Substitutions in a minibinder against an acyl-CoA thioesterase

The target was an acyl-CoA thioesterase, or possibly one domain of it. Its binding site combined strands and loops.

Target sequence: MQADVIIEIPFHDVDTMNVVWHGHYLKYFEIARCKLLEQFNYNYNQMRASGYAWPVIESHVRYVQGIEFEQKIKVRAILKEWENRLKIEYLILDANTGRRLTKGYTTQVAVNMETREMCFQSPQILLDCLNAWDAFKEHPHG

Starting minibinder, 79 residues: MSDDDDDSDSPLYARLREQNDETAIWLLRQFIKRLRKVKAAGRPLDRAERNFQRDFHAEYLGDMTFDEFVAELERAVDQ

The two are predicted to dock like this:
Amino acid sequence: MQADVIIEIPFHDVDTMNVVWHGHYLKYFEIARCKLLEQFNYNYNQMRASGYAWPVIESHVRYVQGIEFEQKIKVRAILKEWENRLKIEYLILDANTGRRLTKGYTTQVAVNMETREMCFQSPQILLDCLNAWDAFKEHPHG
Amino acid sequence: MSDDDDDSDSPLYARLREQNDETAIWLLRQFIKRLRKVKAAGRPLDRAERNFQRDFHAEYLGDMTFDEFVAELERAVDQ
């Protein structure tokens, strides 16, 4: 239950030491997250159309190795939790060597846009989308 | 407009303010609002509400015992 995206690090993402500035890592995670959400047809447009906002309430990044200008990276988003919160884990790998460069996660909660109340159980629309997704149906899950 | 939960005397909010954790304060407000509805409905917590209660304690207020946390929640709900 995952999605991958390949990113070539542009010059404007790096500092004067040719190393990616830390703020861009959340952007790389978001690109991979969007690819993952598209695989089960519940991207940000469908989320909004369903009447739910999905704010990120927590982000974690652990830097294993710095990422440099012109480096080609693979960003992997992995679905981990969905019943009460949407938790997505991330790996950033060197696209050529497979070496782990970064790991992290984000946690999102659903908020009903009409009532402004947080959902303590994920909305049924998320579960319906996941249950229609072949990768989710084949995965042993709780 | 949300109500005046920011003025609560509950030590739960005081502890979260000491941590400077505005997201945790927002989550706690959401949970206390839910607990008031559950109390008014006369029903027990469901599984998702119990999961939240356990997880919130462990993630944000783990230096307080769970029993202390629940007692303080009950006091906050009654305000």
């Amino acid at each position: 239950m995952q999605a991958d995206v390949i990113i070539e690090i542009p010059f404007h993402d790096v500092d004067t030491m040719n190393v990616v500035w830390h703020g861009h890592y959340l952007k790389y995670f978001e690109i991979a997250r969007c690819k993952l959400l598209e695989q089960f047809n519940y991207n940000y447009n469908q989320m909004r159309a369903s009447g739910y906002a999905w704010p990120v309430i927590e982000s974690h990044v652990r830097y294993v190795q710095g990422i440099e200008f012109e480096q080609k990276i693979k960003v992997r988003a992995i679905l981990k939790e969905w019943e009460n919160r949407l938790k997505i884990e991330y790996l950033i790998l060197d696209a050529n060597t497979g070496r782990r460069l970064t790991k992290g996660y984000t946690t999102q909660v659903a908020v009903n846009m009409e009532t402004r109340e947080m959902c303590f159980q994920s909305p049924q629309i998320l579960l319906d989308c996941l249950n229609a997704w072949d990768a989710f149906k084949e995965h042993p899950h709780g | 407009m949300s109500d005046d939960d920011d003025d609560s005397d509950s030590p739960l909010y005081a502890r979260l303010r000491e941590q400077n954790d505005e997201t945790a304060i927002w989550l706690l407000r959401q949970f206390i609002k839910r607990l008031r509805k559950v109390k008014a409905a006369g029903r027990p917590l469901d599984r998702a509400e119990r999961n939240f209660q356990r997880d919130f304690h462990a993630e944000y207020l783990g230096d307080m015992t769970f029993d202390e946390f629940v007692a303080e929640l009950e006091r906050a709900v009654d305000q």

Binder helices 2 and 3 faced target strand residues I57 and E58 and loops spanning E83 to R85 and V109 to Q121. All structures and binding changes came from a computational model, not from measurement. Each round was made from, and compared with, the best design so far, the incumbent.

Round 1, D46N/R47S, was predicted to be neutral. Binder loop position 46 and helix 3 position 47 had no stable target contact before or after, so their charges appeared dispensable.

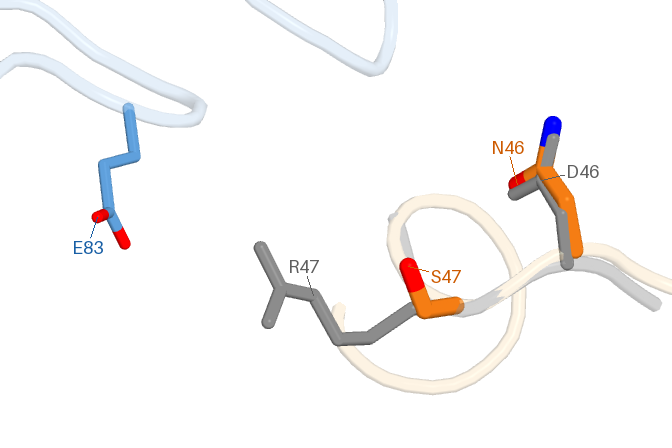
R47S and D46N near target E83, with old side chains gray, new ones orange and target residues blue. The close-ups each come from a single predicted structure, whose polar contacts are dashed; a bond that most other predictions lack is treated as absent in the text.

Round 2, K33F/A48K, was predicted to weaken binding greatly. K33 in helix 2 had rested against target E117, and A48 in helix 3 against target F120 and Q121. The variant could not be placed reliably, leaving the cause unresolved.

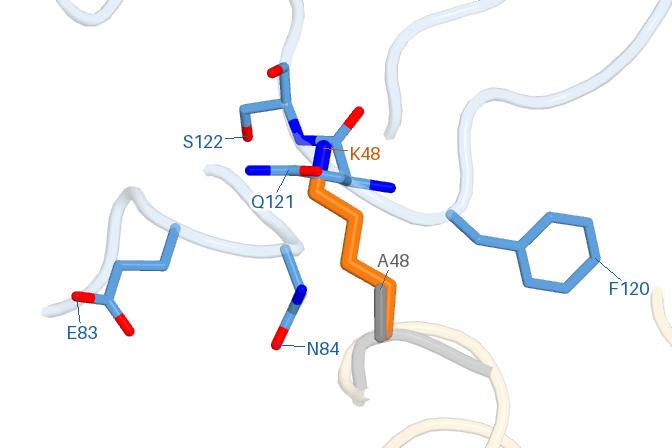
A48K overlaid on the earlier pose, with target N84, F120 and Q121.

In round 3, Q30F/F52L was much less likely to bind, by the model. Q30 in helix 2 had hydrogen-bonded to the target M118 backbone, which phenylalanine's side chain cannot do. F52 in helix 3 had covered target M118 and F120, and leucine offers less surface. Either loss might explain why no dependable pose emerged.

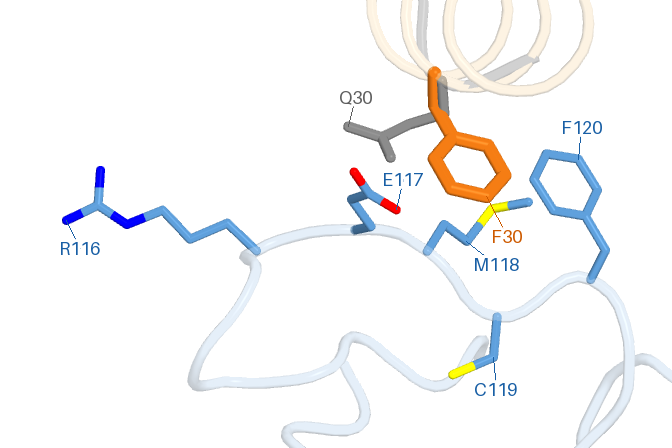
Q30F overlaid on the earlier pose, with target E117, M118 and F120.

D46N/N51F, in round 4, left predicted binding about the same. Position 51 in helix 3 exchanged a hydrogen bond to target N84 for packing on N84 and R85, while N46 stayed clear. The pose shifted, binder F52 reached N84, and binder D55 paired with R85. These gains may have merely offset the lost bond.

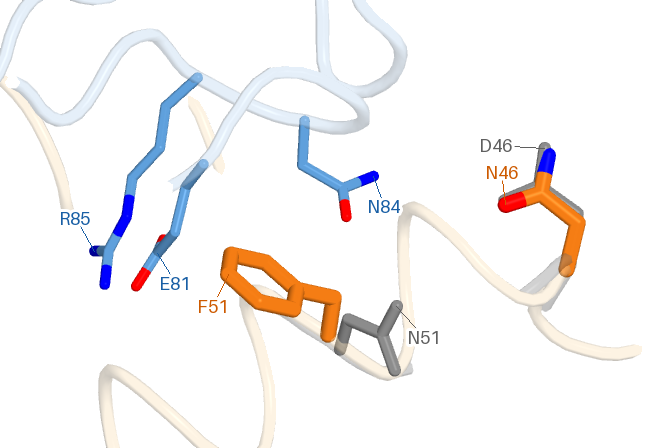
N51F and D46N with target E81, N84 and R85.

Round 5, K33E/A48Y, was also predicted to be neutral. E33 lost the contact with target E117, while Y48 kept the packing on target F120 and Q121 and hydrogen-bonded to Q121. Position 48 could evidently accommodate a large ring.

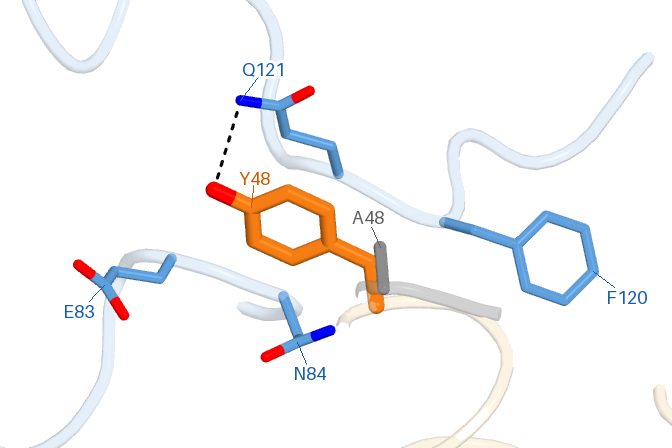
A48Y with target N84, F120 and Q121.

Round 6, A48G/N51F, was predicted to strengthen binding and became the incumbent. G48 only grazed target N84 and F120, and F51 again lay against N84 and R85. Binder E49 now reached F120, and binder F52 added N84 and R85. Since N51F had brought no gain alongside D46N, removing the methyl group at 48 may have let helix 3 settle more favorably.

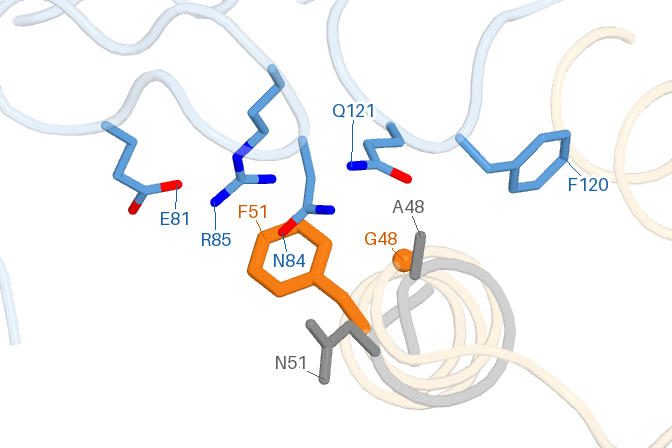
A48G and N51F with target N84, R85 and F120.

In round 7, D46N/E59K was expected to be a stronger binder and was carried forward. E59 in helix 3, initially paired with target R85, by now sat near the like charge of target E58. K59 replaced that repulsion with packing and a salt bridge. N46 brushed target Q121, and binder Q30 gained a hydrogen bond to the target R116 backbone. The charge reversal was the likelier cause, although it was not tested alone.

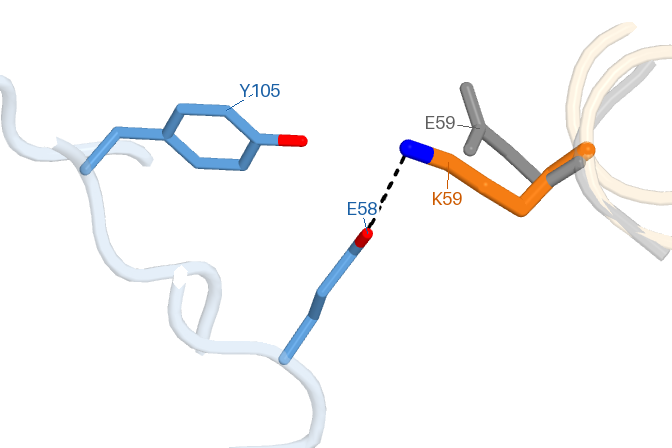
E59K with target E58 and Y105.

Round 8, F51H/F52W, was predicted to be strongly deleterious. H51 kept target N84 but lost R85. W52 retained target R85, V109, M118 and F120, reached I57, and traded packing on N84 for a hydrogen bond to its backbone. The wider reach did not explain the decline, though a more polar ring at 51 or a bulkier one at 52 may have fitted poorly.

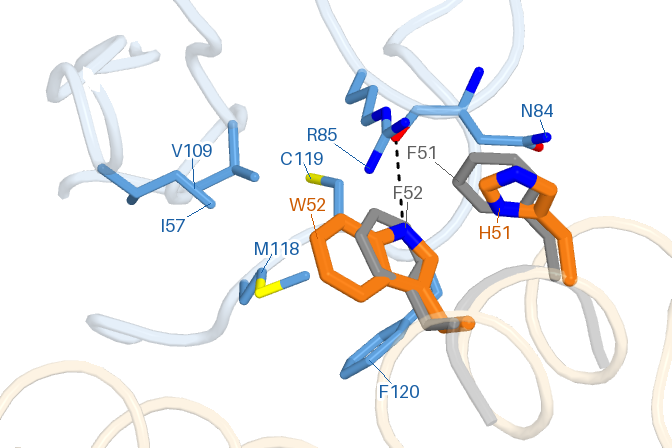
F52W and F51H with target I57, N84, R85 and F120.

D6S/R47K, in round 9, made little predicted difference. Binder loop position 6 remained away from the target. K47 formed a salt bridge with target E83 that R47 had lacked, but exposed ion pairs often contribute little because water competes for them.

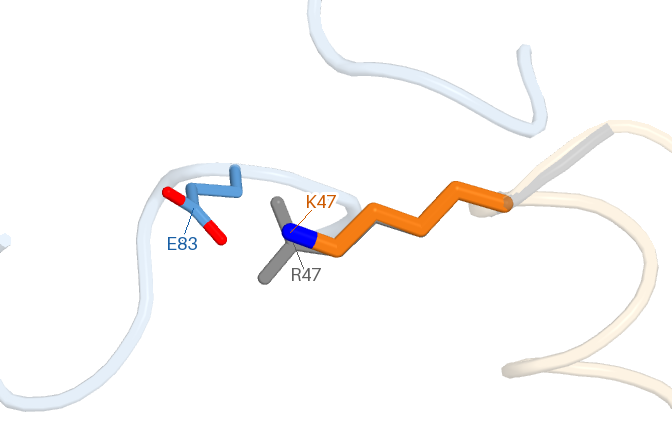
R47K with target E83.

Round 10, R34V/R47Y, was expected to be a much weaker binder. V34 in helix 2 still touched target F120, as arginine had, and Y47 newly met target N84. Binder N46 bonded to target Q121, but Q30 lost target R116, F52 lost target N84 and R85, and K59 approached the like charge of R85. The shorter valine may have covered F120 less well, although tyrosine could also have been responsible.

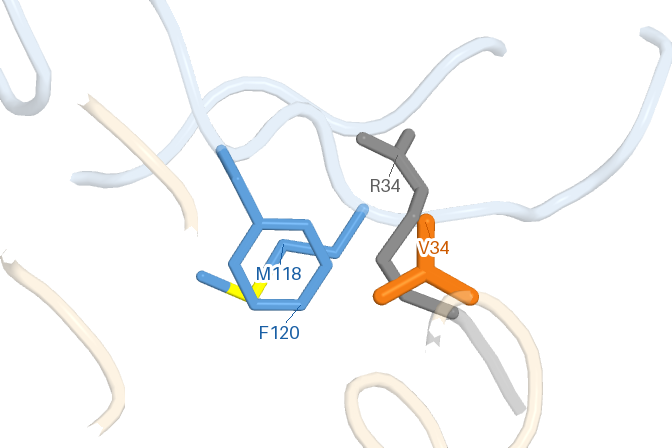
R34V with target M118 and F120.

In round 11, F31R/F52L was predicted to weaken binding sharply, and the model found no convincing pose. F31 in helix 2 and F52 had both packed on target F120, with F52 extending to target N84, R85, V109 and M118. Introducing a charge and removing both rings probably disrupted this largely hydrophobic cluster.

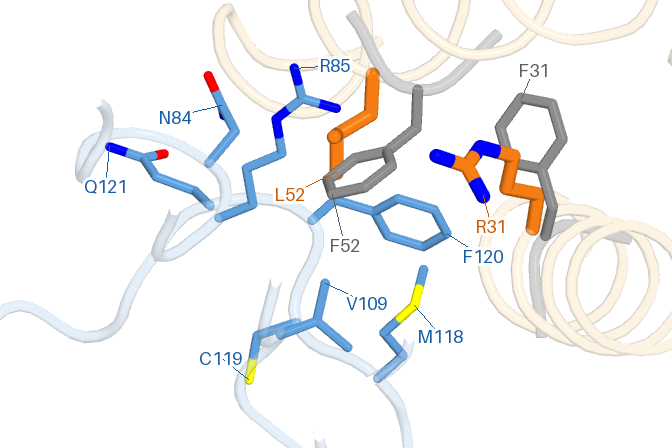
F52L and F31R with target V109, M118 and F120.

Round 12, T23I/G62P, was predicted to be beneficial and became the incumbent. Position 23 in helix 2 stayed against target I57, plausibly a better partner for isoleucine than for polar threonine. Position 62 never engaged the target, but proline may have stiffened its loop. Binder N46 hydrogen-bonded to target Q121, while Q30 lost target R116 and F52 lost target N84 and R85. The substitutions' contributions could not be separated.

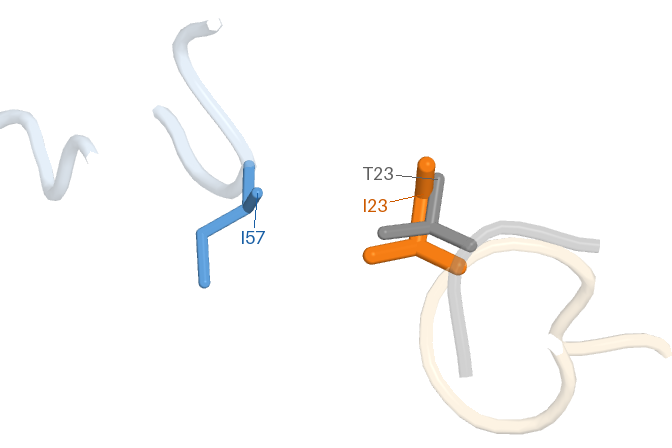
T23I with target I57.

Round 13, E18A/R47S, left predicted binding essentially unchanged. Position 18 in helix 1 stayed outside the interface. R47, by now paired with target E83, gave way to a serine that bonded to target Q121 as N46 released it. Binder W26, R34 and F52 gained contacts with target V109, the M118 backbone and N84, respectively, without evident benefit.

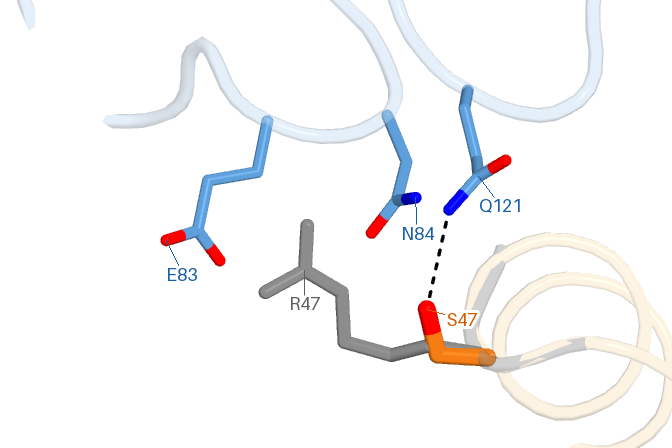
R47S with target E83, N84 and Q121.

K33N/E49I, in round 14, was far less likely to bind, by the model. N33 lost target E117, I49 in helix 3 kept target F120, and binder W26 slipped off target M118. The E117 contact had seemed dispensable in round 5, so suspicion fell on the branched isoleucine or on asparagine's low helix propensity.

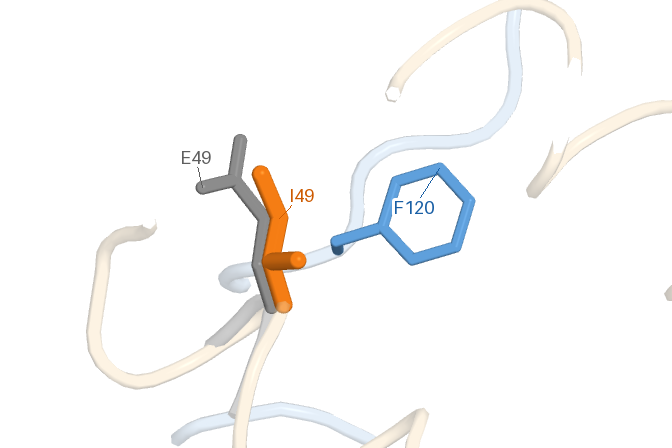
E49I with target F120.

Round 15, Q30I/D55K, was predicted to be highly deleterious and yielded no trustworthy pose. I30 could not reproduce glutamine's hydrogen bond to the target M118 backbone. K55 in helix 3 put a positive charge where aspartate had paired with target R85. Either could have undermined the interface.

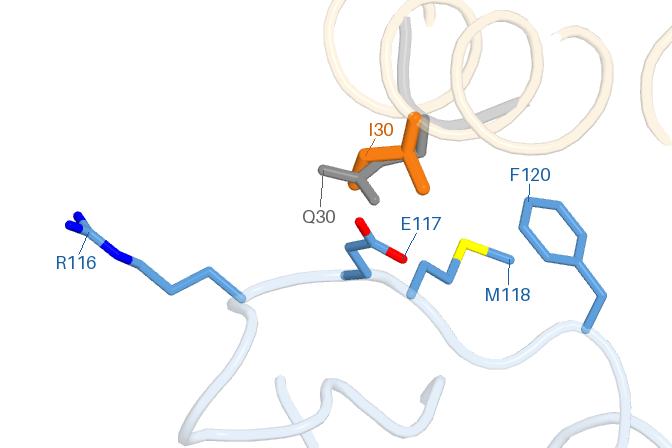
Q30I overlaid on the earlier pose, with target R116, M118 and F120.

In round 16, E49L/K59Q was expected to be a far weaker binder. L49 still packed on target F120, while Q59 reduced the salt bridge with target E58 to a hydrogen bond. Binder R34 gained a salt bridge to target E117 and a bond to the M118 backbone. The lost charge at 59 may have mattered, but this was also another sharp decline involving a hydrophobic residue at 49.

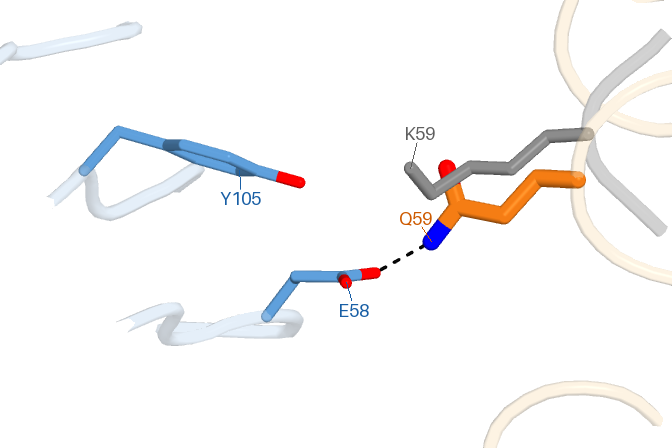
K59Q with target E58 and Y105.

Round 17, E22M/L73V, was predicted to be neutral. Neither position 22 in helix 2 nor 73 in helix 4 engaged the target before or after. Binder L27 lost target M118 and N46 lost target Q121, apparently at little cost.

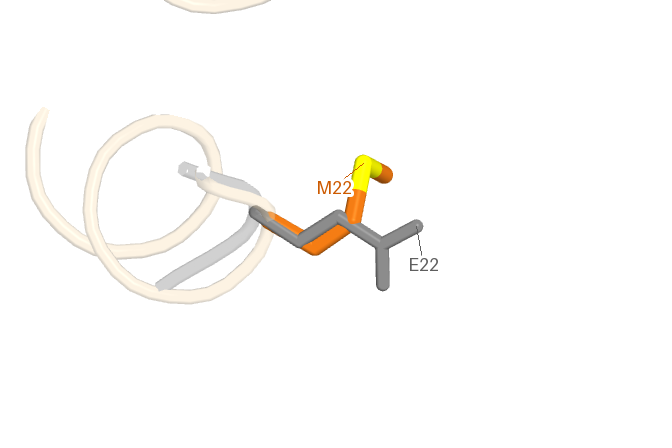
E22M, with no target residue close enough to be drawn.

Round 18, K37F/K59R, was predicted to weaken binding. F37 in helix 2 gave up lysine's salt bridge with target E117 and found no other partner. R59 kept the bridge to target E58 and packed against it, but also neared positively charged target R85. Both the lost pair and the new repulsion were plausible causes.

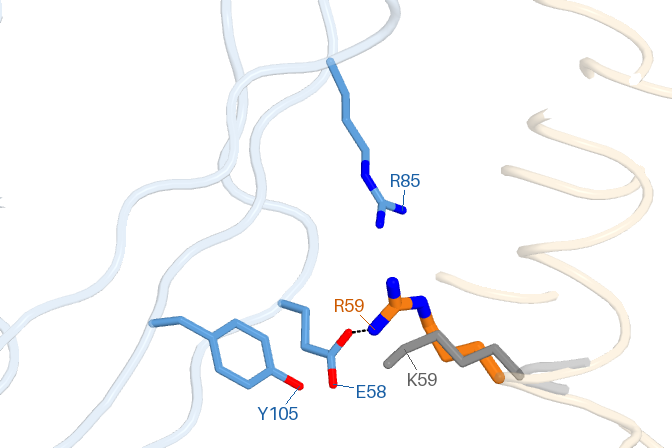
K59R with target E58, R85 and Y105.

In round 19, N46S/R47I was much less likely to bind, by the model. S46 barely reached target Q121, where asparagine had hydrogen-bonded, I47 lost the salt bridge to target E83, and binder L27 left target M118. Each contact had been lost before without penalty, so only their combination, or a poor fit of isoleucine, suggested an explanation.

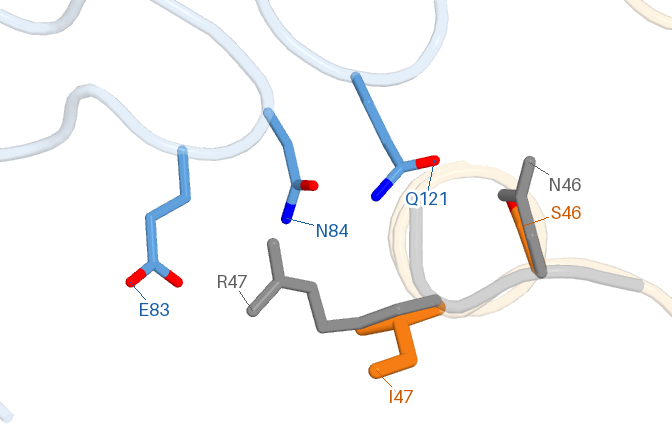
R47I and N46S with target E83, N84 and Q121.

The best design overall came from round 12 and carried T23I/D46N/A48G/N51F/E59K/G62P. It had a confidently modelled interface and was expected to be a much stronger binder than the start.

Final sequence: MSDDDDDSDSPLYARLREQNDEIAIWLLRQFIKRLRKVKAAGRPLNRGERFFQRDFHAKYLPDMTFDEFVAELERAVDQ

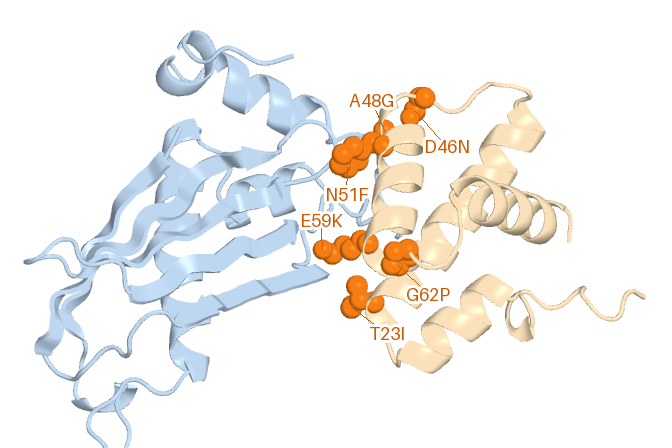
The final complex, with the target pale blue, the binder pale orange and side chains that differ from the start as orange spheres.

With the caveat that substitutions always came in pairs, the predictions favored a hydrophobic center. Binder F31 and F52, flanked by R34 and E49, covered target F120; W26 and L27 met target M118; and I23 met target I57. Q30 supplied a hydrogen bond to the M118 backbone, and F51, best accompanied by G48, packed on target N84 and R85. At the edges, the model favored complementary charges: binder K37 with target E117, D55 with R85, and K59 with E58. Binder N46 and P62 were retained, though their own contributions were uncertain.

The predictions argued against replacing Q30 or F52, placing a charge at 31, shortening R34, or using histidine at 51. They also disfavored variants with hydrophobic residues at 37, 47 or 49, and those with a lysine at 55 facing target R85. Position 47 tolerated several polar side chains, and added contacts alone did not reliably improve predicted binding.